User: The target is hypoxia-inducible factor-proline dioxygenase.

Target sequence: MQMDLRIWSAQNTAMVACYPGNGTGYVRHVDNPNGDGRCVTCIYYLNKDWDAKVSGGILRIFPEGKAQFADIEPKFDRLLFFWSDRRNPHEVQPAFATRYAITVWYFDADERARAKVKYLTGEKGVRVELNKPSDSVGKGVL

Starting binder: MKATIERLFDGIFVVDIKSSKGLADKLLREAVRKLKKAGKNQVEDKIKDFLKLSNEALEEIKKMQ

A model of the two together, with the target as the first chain:
Amino acid sequence: MQMDLRIWSAQNTAMVACYPGNGTGYVRHVDNPNGDGRCVTCIYYLNKDWDAKVSGGILRIFPEGKAQFADIEPKFDRLLFFWSDRRNPHEVQPAFATRYAITVWYFDADERARAKVKYLTGEKGVRVELNKPSDSVGKGVL
Amino acid sequence: MKATIERLFDGIFVVDIKSSKGLADKLLREAVRKLKKAGKNQVEDKIKDFLKLSNEALEEIKKMQ
């Protein structure tokens, strides 16, 4: 199947993040549970010589309707792609070293247009700044 | 691009880059600098290079579908 324009429409900005390795993780969540336009999550991991047995920080994805899960170590020069919606709930297990990652989201054009119209029309009564790059939603795993 | 691509499940892909020609190192340095309130203009330039890498990887994934 050829990738269509809906998926190609990536943000021009990405979120660069540093997470302290103080035993914290990130609770199980979905990046785009409510139709904000994001269809693919891409994470680029920057952590040199990461040993998850020592430092933890594994990203665990629970694909919808599956008994198994996927574990992804946050290794240097690794990209991870997954569907951003309710198909892929995921969590970050406790990390014991500083963990660096960059996240970008690809948008489905129709879903994104509907989400922008909803905010512009004030259906939820929330004012939205037009022309803001990325709509920095920041909730994805980093 | 030289990489290994692994499908873990439908719609979940891990791409291990063989050589990003220093992109990952530059991005790591900028991430470390962010903890020290470093300037963000250099981050923006490197972000464009990252987007190019991400798009290339996604095109390779598409060929596997």

Expert: The structures and binding effects here are model predictions, and experiments might show something different.

User: What does A24→L do in the binder's first helix?

Expert: A24 sits against target Y44 and F76. With leucine, predicted affinity decreases sharply. The new side chain only grazes target Y44, and binder L23, L35 and I47 lose contacts too. It probably needs more room than this spot offers.

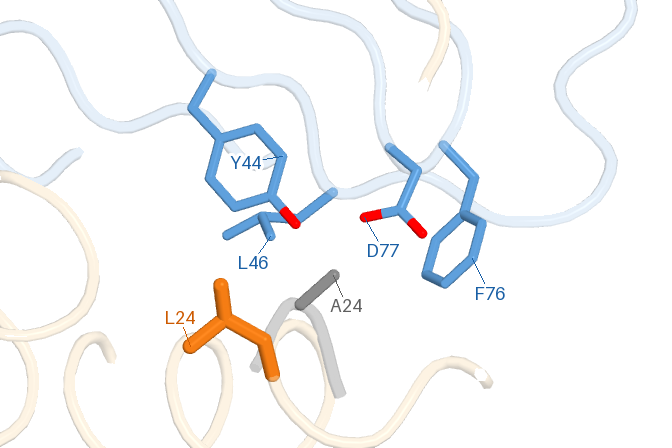
A24→L near target Y44, L46, F76 and D77, with the old side chain gray, the new one orange and target residues blue. Only one of the repeated predictions is pictured each time, with dashes for its possible hydrogen bonds; the text goes by what most predictions agree on, which may be fewer bonds.

User: How about L35→R with L51→F?

Expert: L35, in the first helix, touches target C18 and Y100; L51, in the second, touches target N12 and V104. Computed binding is about unchanged, so the starting design remains the current lead. Both replacements keep those partners, and arginine adds a hydrogen bond to target Y100, perhaps offset by contacts lost elsewhere.

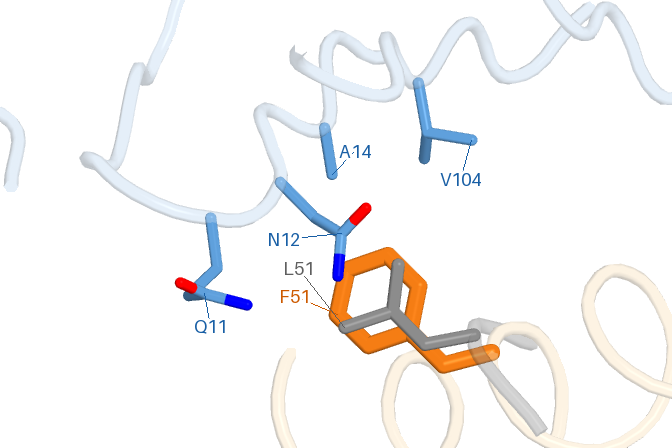
L51→F beside target Q11, N12, A14 and V104.

User: What if a candidate combines L27→F, L28→F and L53→W?

Expert: These helical leucines cover target Y44, L46 and I102 (from L27), L46, K48 and Y100 (from L28), and Y44 and L79 (from L53). The candidate comes out far behind in the prediction. Binder F27 has no lasting contact, while F28 and W53 merely brush the target. The rings seem too bulky together, though none can be blamed individually.

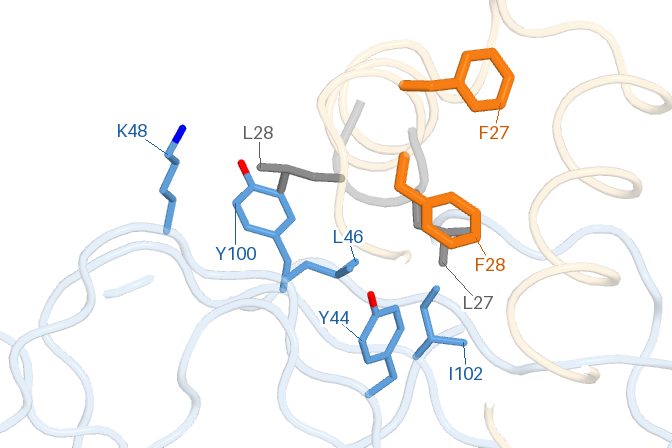
L27→F and L28→F with target Y44, L46, K48, Y100 and I102.

User: And D10→S?

Expert: D10 lies in a binder loop, just grazing target W83. The predicted effect is neutral. Serine makes the same faint contact, suggesting that the negative charge contributes little.

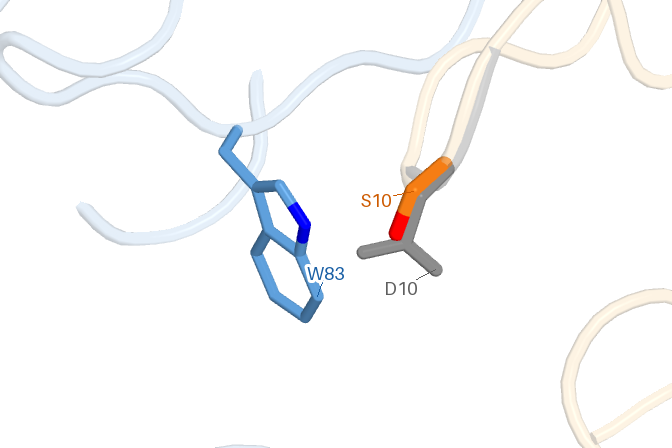
D10→S next to target W83.

User: What happens with F13→L and L28→M?

Expert: F13, in the binder's second strand, makes a backbone hydrogen bond with target F81, and L28 rests on target L46, K48 and Y100. Computed binding goes down. Leucine keeps the backbone bond and reaches target M1, while methionine loses target K48 and binder I47 leaves target T13. Those losses may matter, but the substitutions' effects cannot be separated.

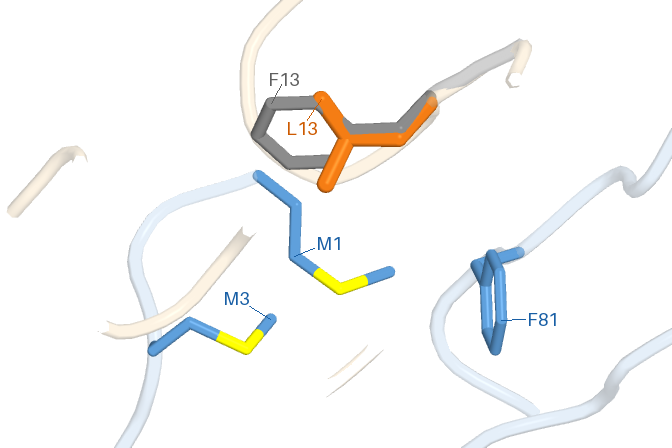
F13→L among target M1, M3 and F81.

User: Does E59→Q change anything?

Expert: E59, on the second helix, has no stable target partner. Predicted affinity stays about level. Glutamine finds no partner either, which probably explains the indifference, although binder G11 and F50 each give up an interaction.

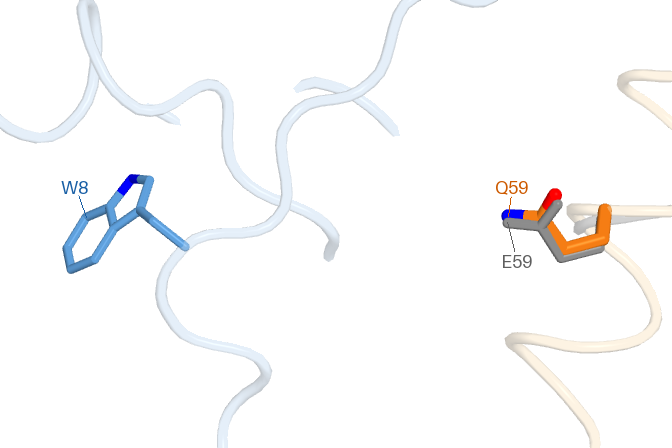
E59→Q with target W8.

User: How does a candidate with L28→F, S54→R and L58→V fare?

Expert: L28 meets target L46, K48 and Y100. On the second helix, S54 hydrogen-bonds to target Y106, and L58 lies against target F81 and Y106. The combination is computed to be strongly unfavorable. Binder F28 and V58 are disengaged, and R54 lies on target Y44 instead of bonding to Y106. Losing holds on both helices plausibly shifts the binder.

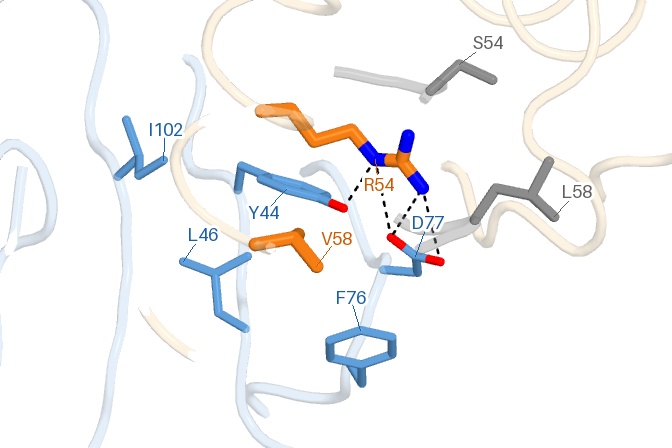
S54→R and L58→V, with the old binder laid onto the new pose, near target Y44, L46, F76, D77 and I102.

User: What about Q42→I together with F50→L?

Expert: Q42, in the third strand, makes no sustained contact, while F50, in the second helix, touches target A14, C42, Y44, I102 and V104. Predicted affinity increases, and this becomes the current lead. Isoleucine picks up target V16, and leucine retains target Y44, I102 and V104. The new nonpolar strand contact may help, as may an easier fit at position 50; neither is isolated.

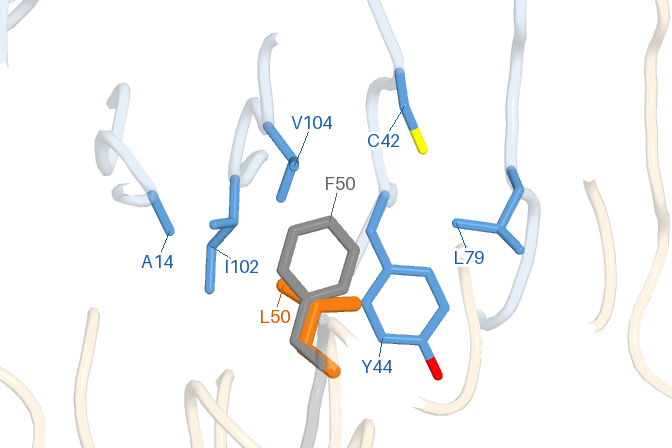
F50→L amid target A14, C42, Y44, L79, I102 and V104.

User: From that lead, what do D25→L and L50→W do?

Expert: D25, in the first helix, forms a salt bridge with target K48, and L50 sits on target Y44, I102 and V104. Computed binding goes down steeply. Leucine cannot keep the salt bridge. Tryptophan adds target C42 and L79, but binder S20, A31 and L53 lose interactions. The large ring may displace its neighbors, compounding the lost charge pair.

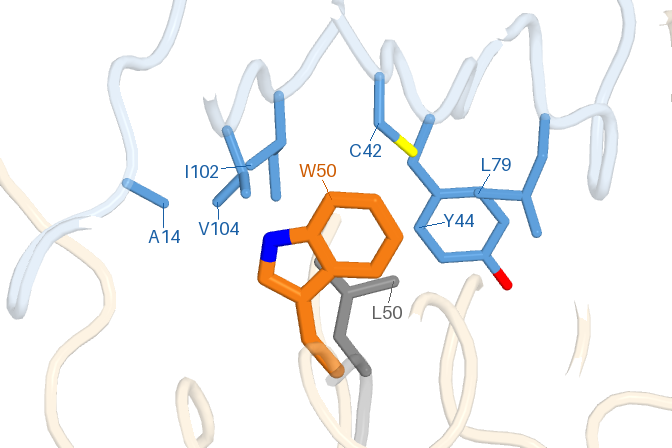
L50→W amid target A14, C42, Y44, L79, I102 and V104.

User: And A24→L paired with L58→F?

Expert: A24 contacts target Y44 and F76, and L58 contacts target F81 and Y106. The predicted effect is strongly negative. Leucine now meets target L46, F76 and D77, while binder L27 loses target Y44 and L46. Phenylalanine keeps target F81 but trades Y106 for M3 and I7. Crowding at position 24 is again a likely contributor.

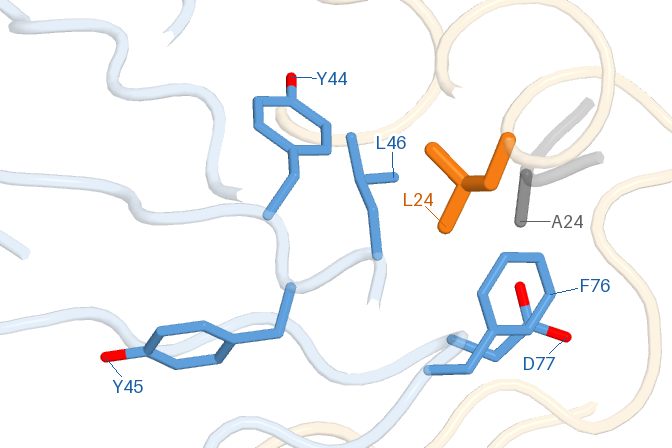
A24→L beside target Y44, Y45, L46, F76 and D77.

User: What is the effect of K62→R?

Expert: In the current lead, K62 lies late in the second helix without a consistent partner. Computed binding hardly moves. Arginine comes near target R6, another positive charge, so it has no evident attraction to offer.

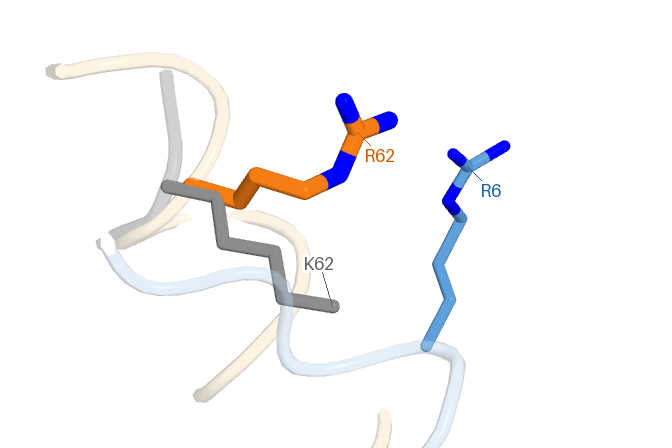
K62→R near target R6.

User: How about E60→G?

Expert: E60, on the same helix, does not engage the target. The candidate comes out about even in the prediction. Glycine makes no contact either, and its tendency to loosen helices has no apparent cost here.

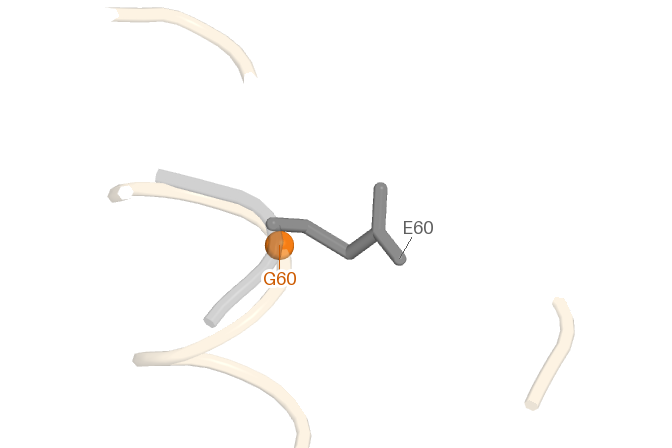
E60→G, with no target residue close enough to draw.

User: What comes of D16→W, L50→I and A57→F?

Expert: D16, in the second strand, forms a salt bridge with target R78. L50 touches target Y44, I102 and V104, and A57 touches target F81. Predicted affinity decreases greatly. Tryptophan lies against target R78 without pairing charges, isoleucine retains only target I102, and phenylalanine spans target L79 and F81. The lost salt bridge and sparser packing at position 50 are plausible causes.

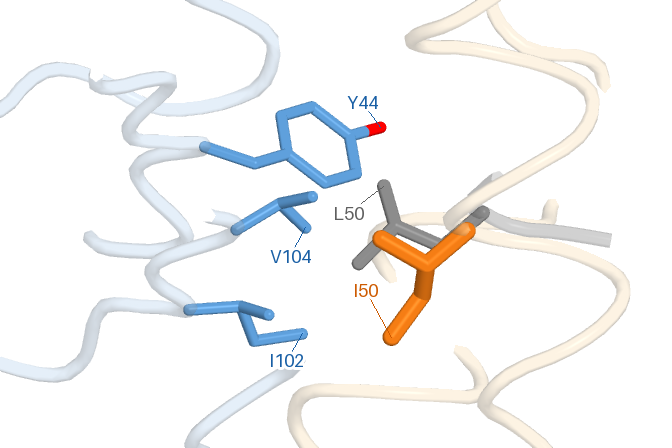
L50→I with target Y44, I102 and V104.

User: What does L35→R do alone?

Expert: L35 rests against target C18 and Y100. The substitution is computed to be favorable and joins Q42→I and F50→L in the current lead. Arginine keeps both contacts and hydrogen-bonds to target Y100, so its long stem and polar tip seem to suit the site. Its earlier neutral showing could reflect either the accompanying L51→F or the different background.

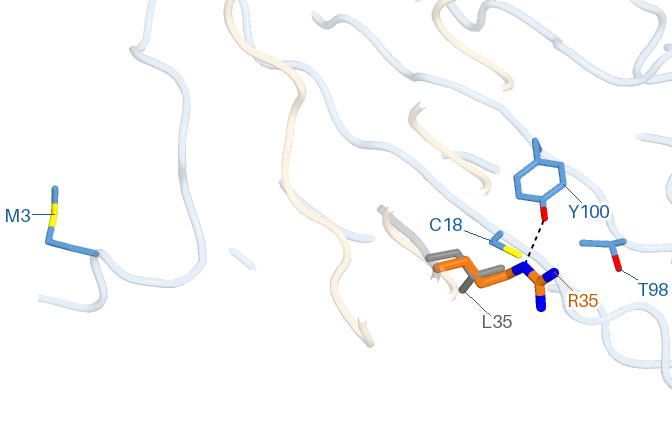
L35→R near target M3, C18, T98 and Y100.

User: How about D10→P, V43→F and D45→F?

Expert: D10 only brushes target W83, and third-strand V43 and D45 have no persistent contacts. Computed binding goes up, and all three carry forward into the current lead. Binder F43 lies on target V16 and F45 on target A14, V16 and I102, with backbone hydrogen bonds to V16 and A14 respectively. Proline stays off the target. The gain probably comes from strand pairing reinforced by nonpolar rings, although no substitution is tested separately.

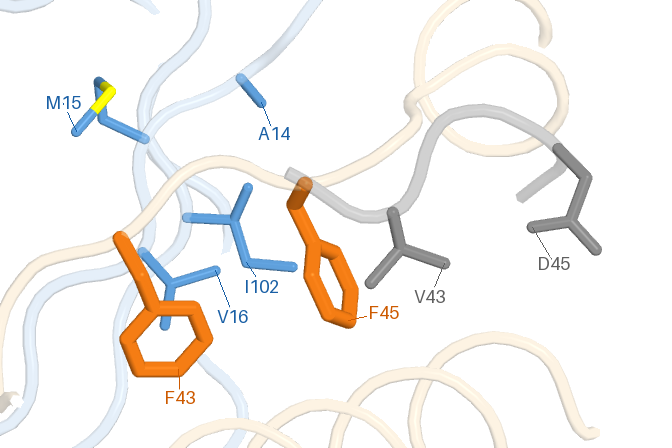
V43→F and D45→F, with the old binder laid onto the new pose, beside target A14, M15, V16 and I102.

User: On that background, what about A24→L with D25→F?

Expert: A24 still adjoins target Y44 and F76, and D25 pairs with target K48. This candidate comes out behind in the prediction. Leucine meets target L46, F76 and D77, binder L27 loses target L46, and phenylalanine finds no partner. Both crowding and the missing salt bridge could contribute.

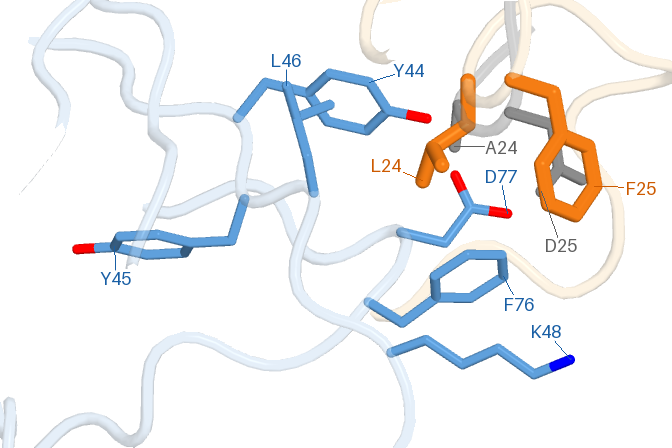
A24→L and D25→F near target Y44, L46, K48, F76 and D77.

User: What does F13→V do?

Expert: F13 now touches target M1, besides its backbone bond with target F81. Predicted affinity is essentially unchanged, and the current lead stands. Valine preserves both interactions, and binder G11 regains a backbone bond with target W83. The aromatic ring appears dispensable here.

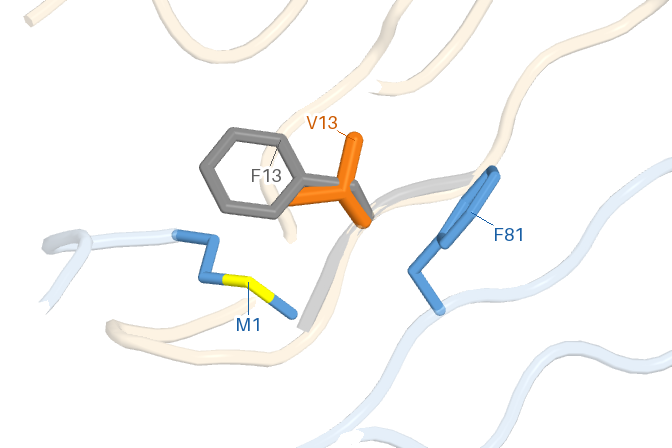
F13→V beside target M1 and F81.

User: And V14→T?

Expert: V14, in the second strand, nestles against target I72 and R78. The substitution is computed to be roughly neutral and is not kept. Threonine holds the same partners, probably because its branched shape resembles valine's.

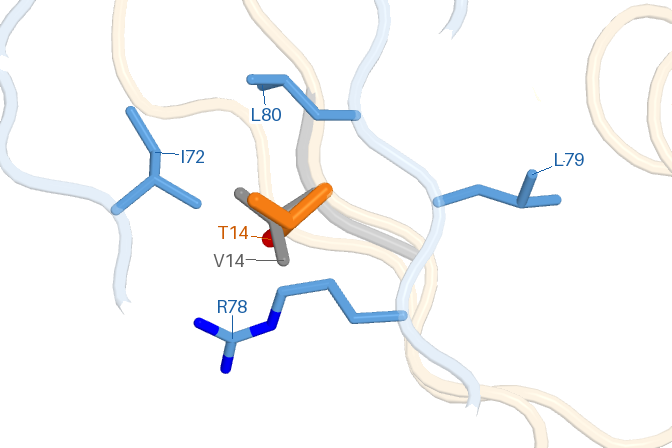
V14→T with target I72, R78, L79 and L80.

User: What happens with L28→G and E44→Y?

Expert: L28 now touches target L46 and Y100, and third-strand E44 touches target M15. The candidate is about level with the current lead in the prediction and does not replace it. Glycine only skims target L46, while tyrosine keeps target M15 and adds P133. A loss and a gain may cancel, or both may be small.

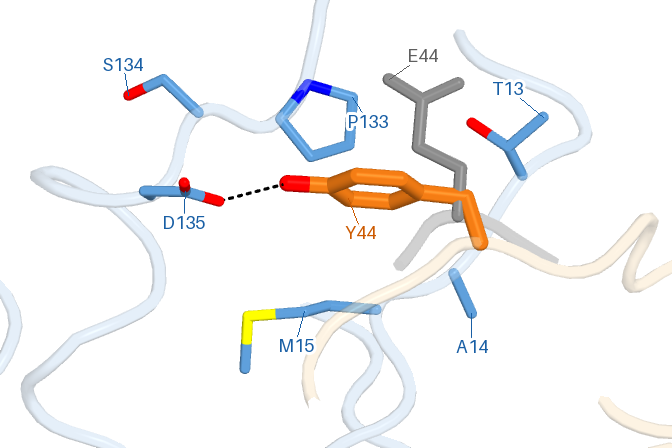
E44→Y near target T13, A14, M15 and P133.

User: Which design is best overall, and what does this target want from a binder?

Expert: The best carries D10→P, L35→R, Q42→I, V43→F, D45→F and F50→L. It comes out far ahead of the start in the prediction, with a confidently modelled interface.

Final binder: MKATIERLFPGIFVVDIKSSKGLADKLLREAVRKRKKAGKNIFEFKIKDLLKLSNEALEEIKKMQ

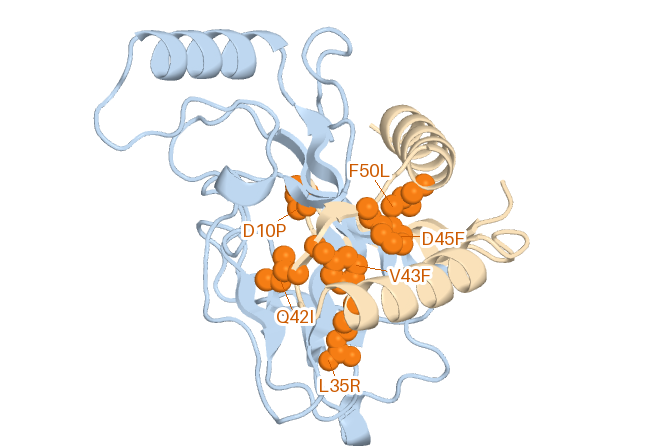
The whole final complex, with the target pale blue, the binder pale orange and side chains that differ from the start as orange spheres.

The predictions favor backbone pairing along two target stretches: binder residues 13, 15 and 17 with target F81, L79 and D77, and binder residues 41, 43 and 45 with target C18, V16 and A14. Phenylalanines at 43 and 45 appear to suit the nonpolar surface there, while position 13 accepts valine and 14 accepts threonine. Binder L8, F9 and I12 add hydrophobic contacts whose alternatives are untested.

On the helices, the predictions favor a small alanine at 24 and leucines at 27, 50 and 53 around target Y44, plus leucine at 58 against target F81 and Y106. They favor arginine at 35 beside target Y100, though its hydrogen bond is absent from the final model. The preferred designs also keep binder D16 and D25 paired with target R78 and K48, and binder S54 bonded to target Y106.

The clearest thing to avoid is leucine at 24, which lowers predicted affinity alone and in every combination tried. Loading the central helical contacts with larger rings, or removing the salt bridges or the serine hydrogen bond, also looks unfavorable, though that evidence comes only from combined substitutions.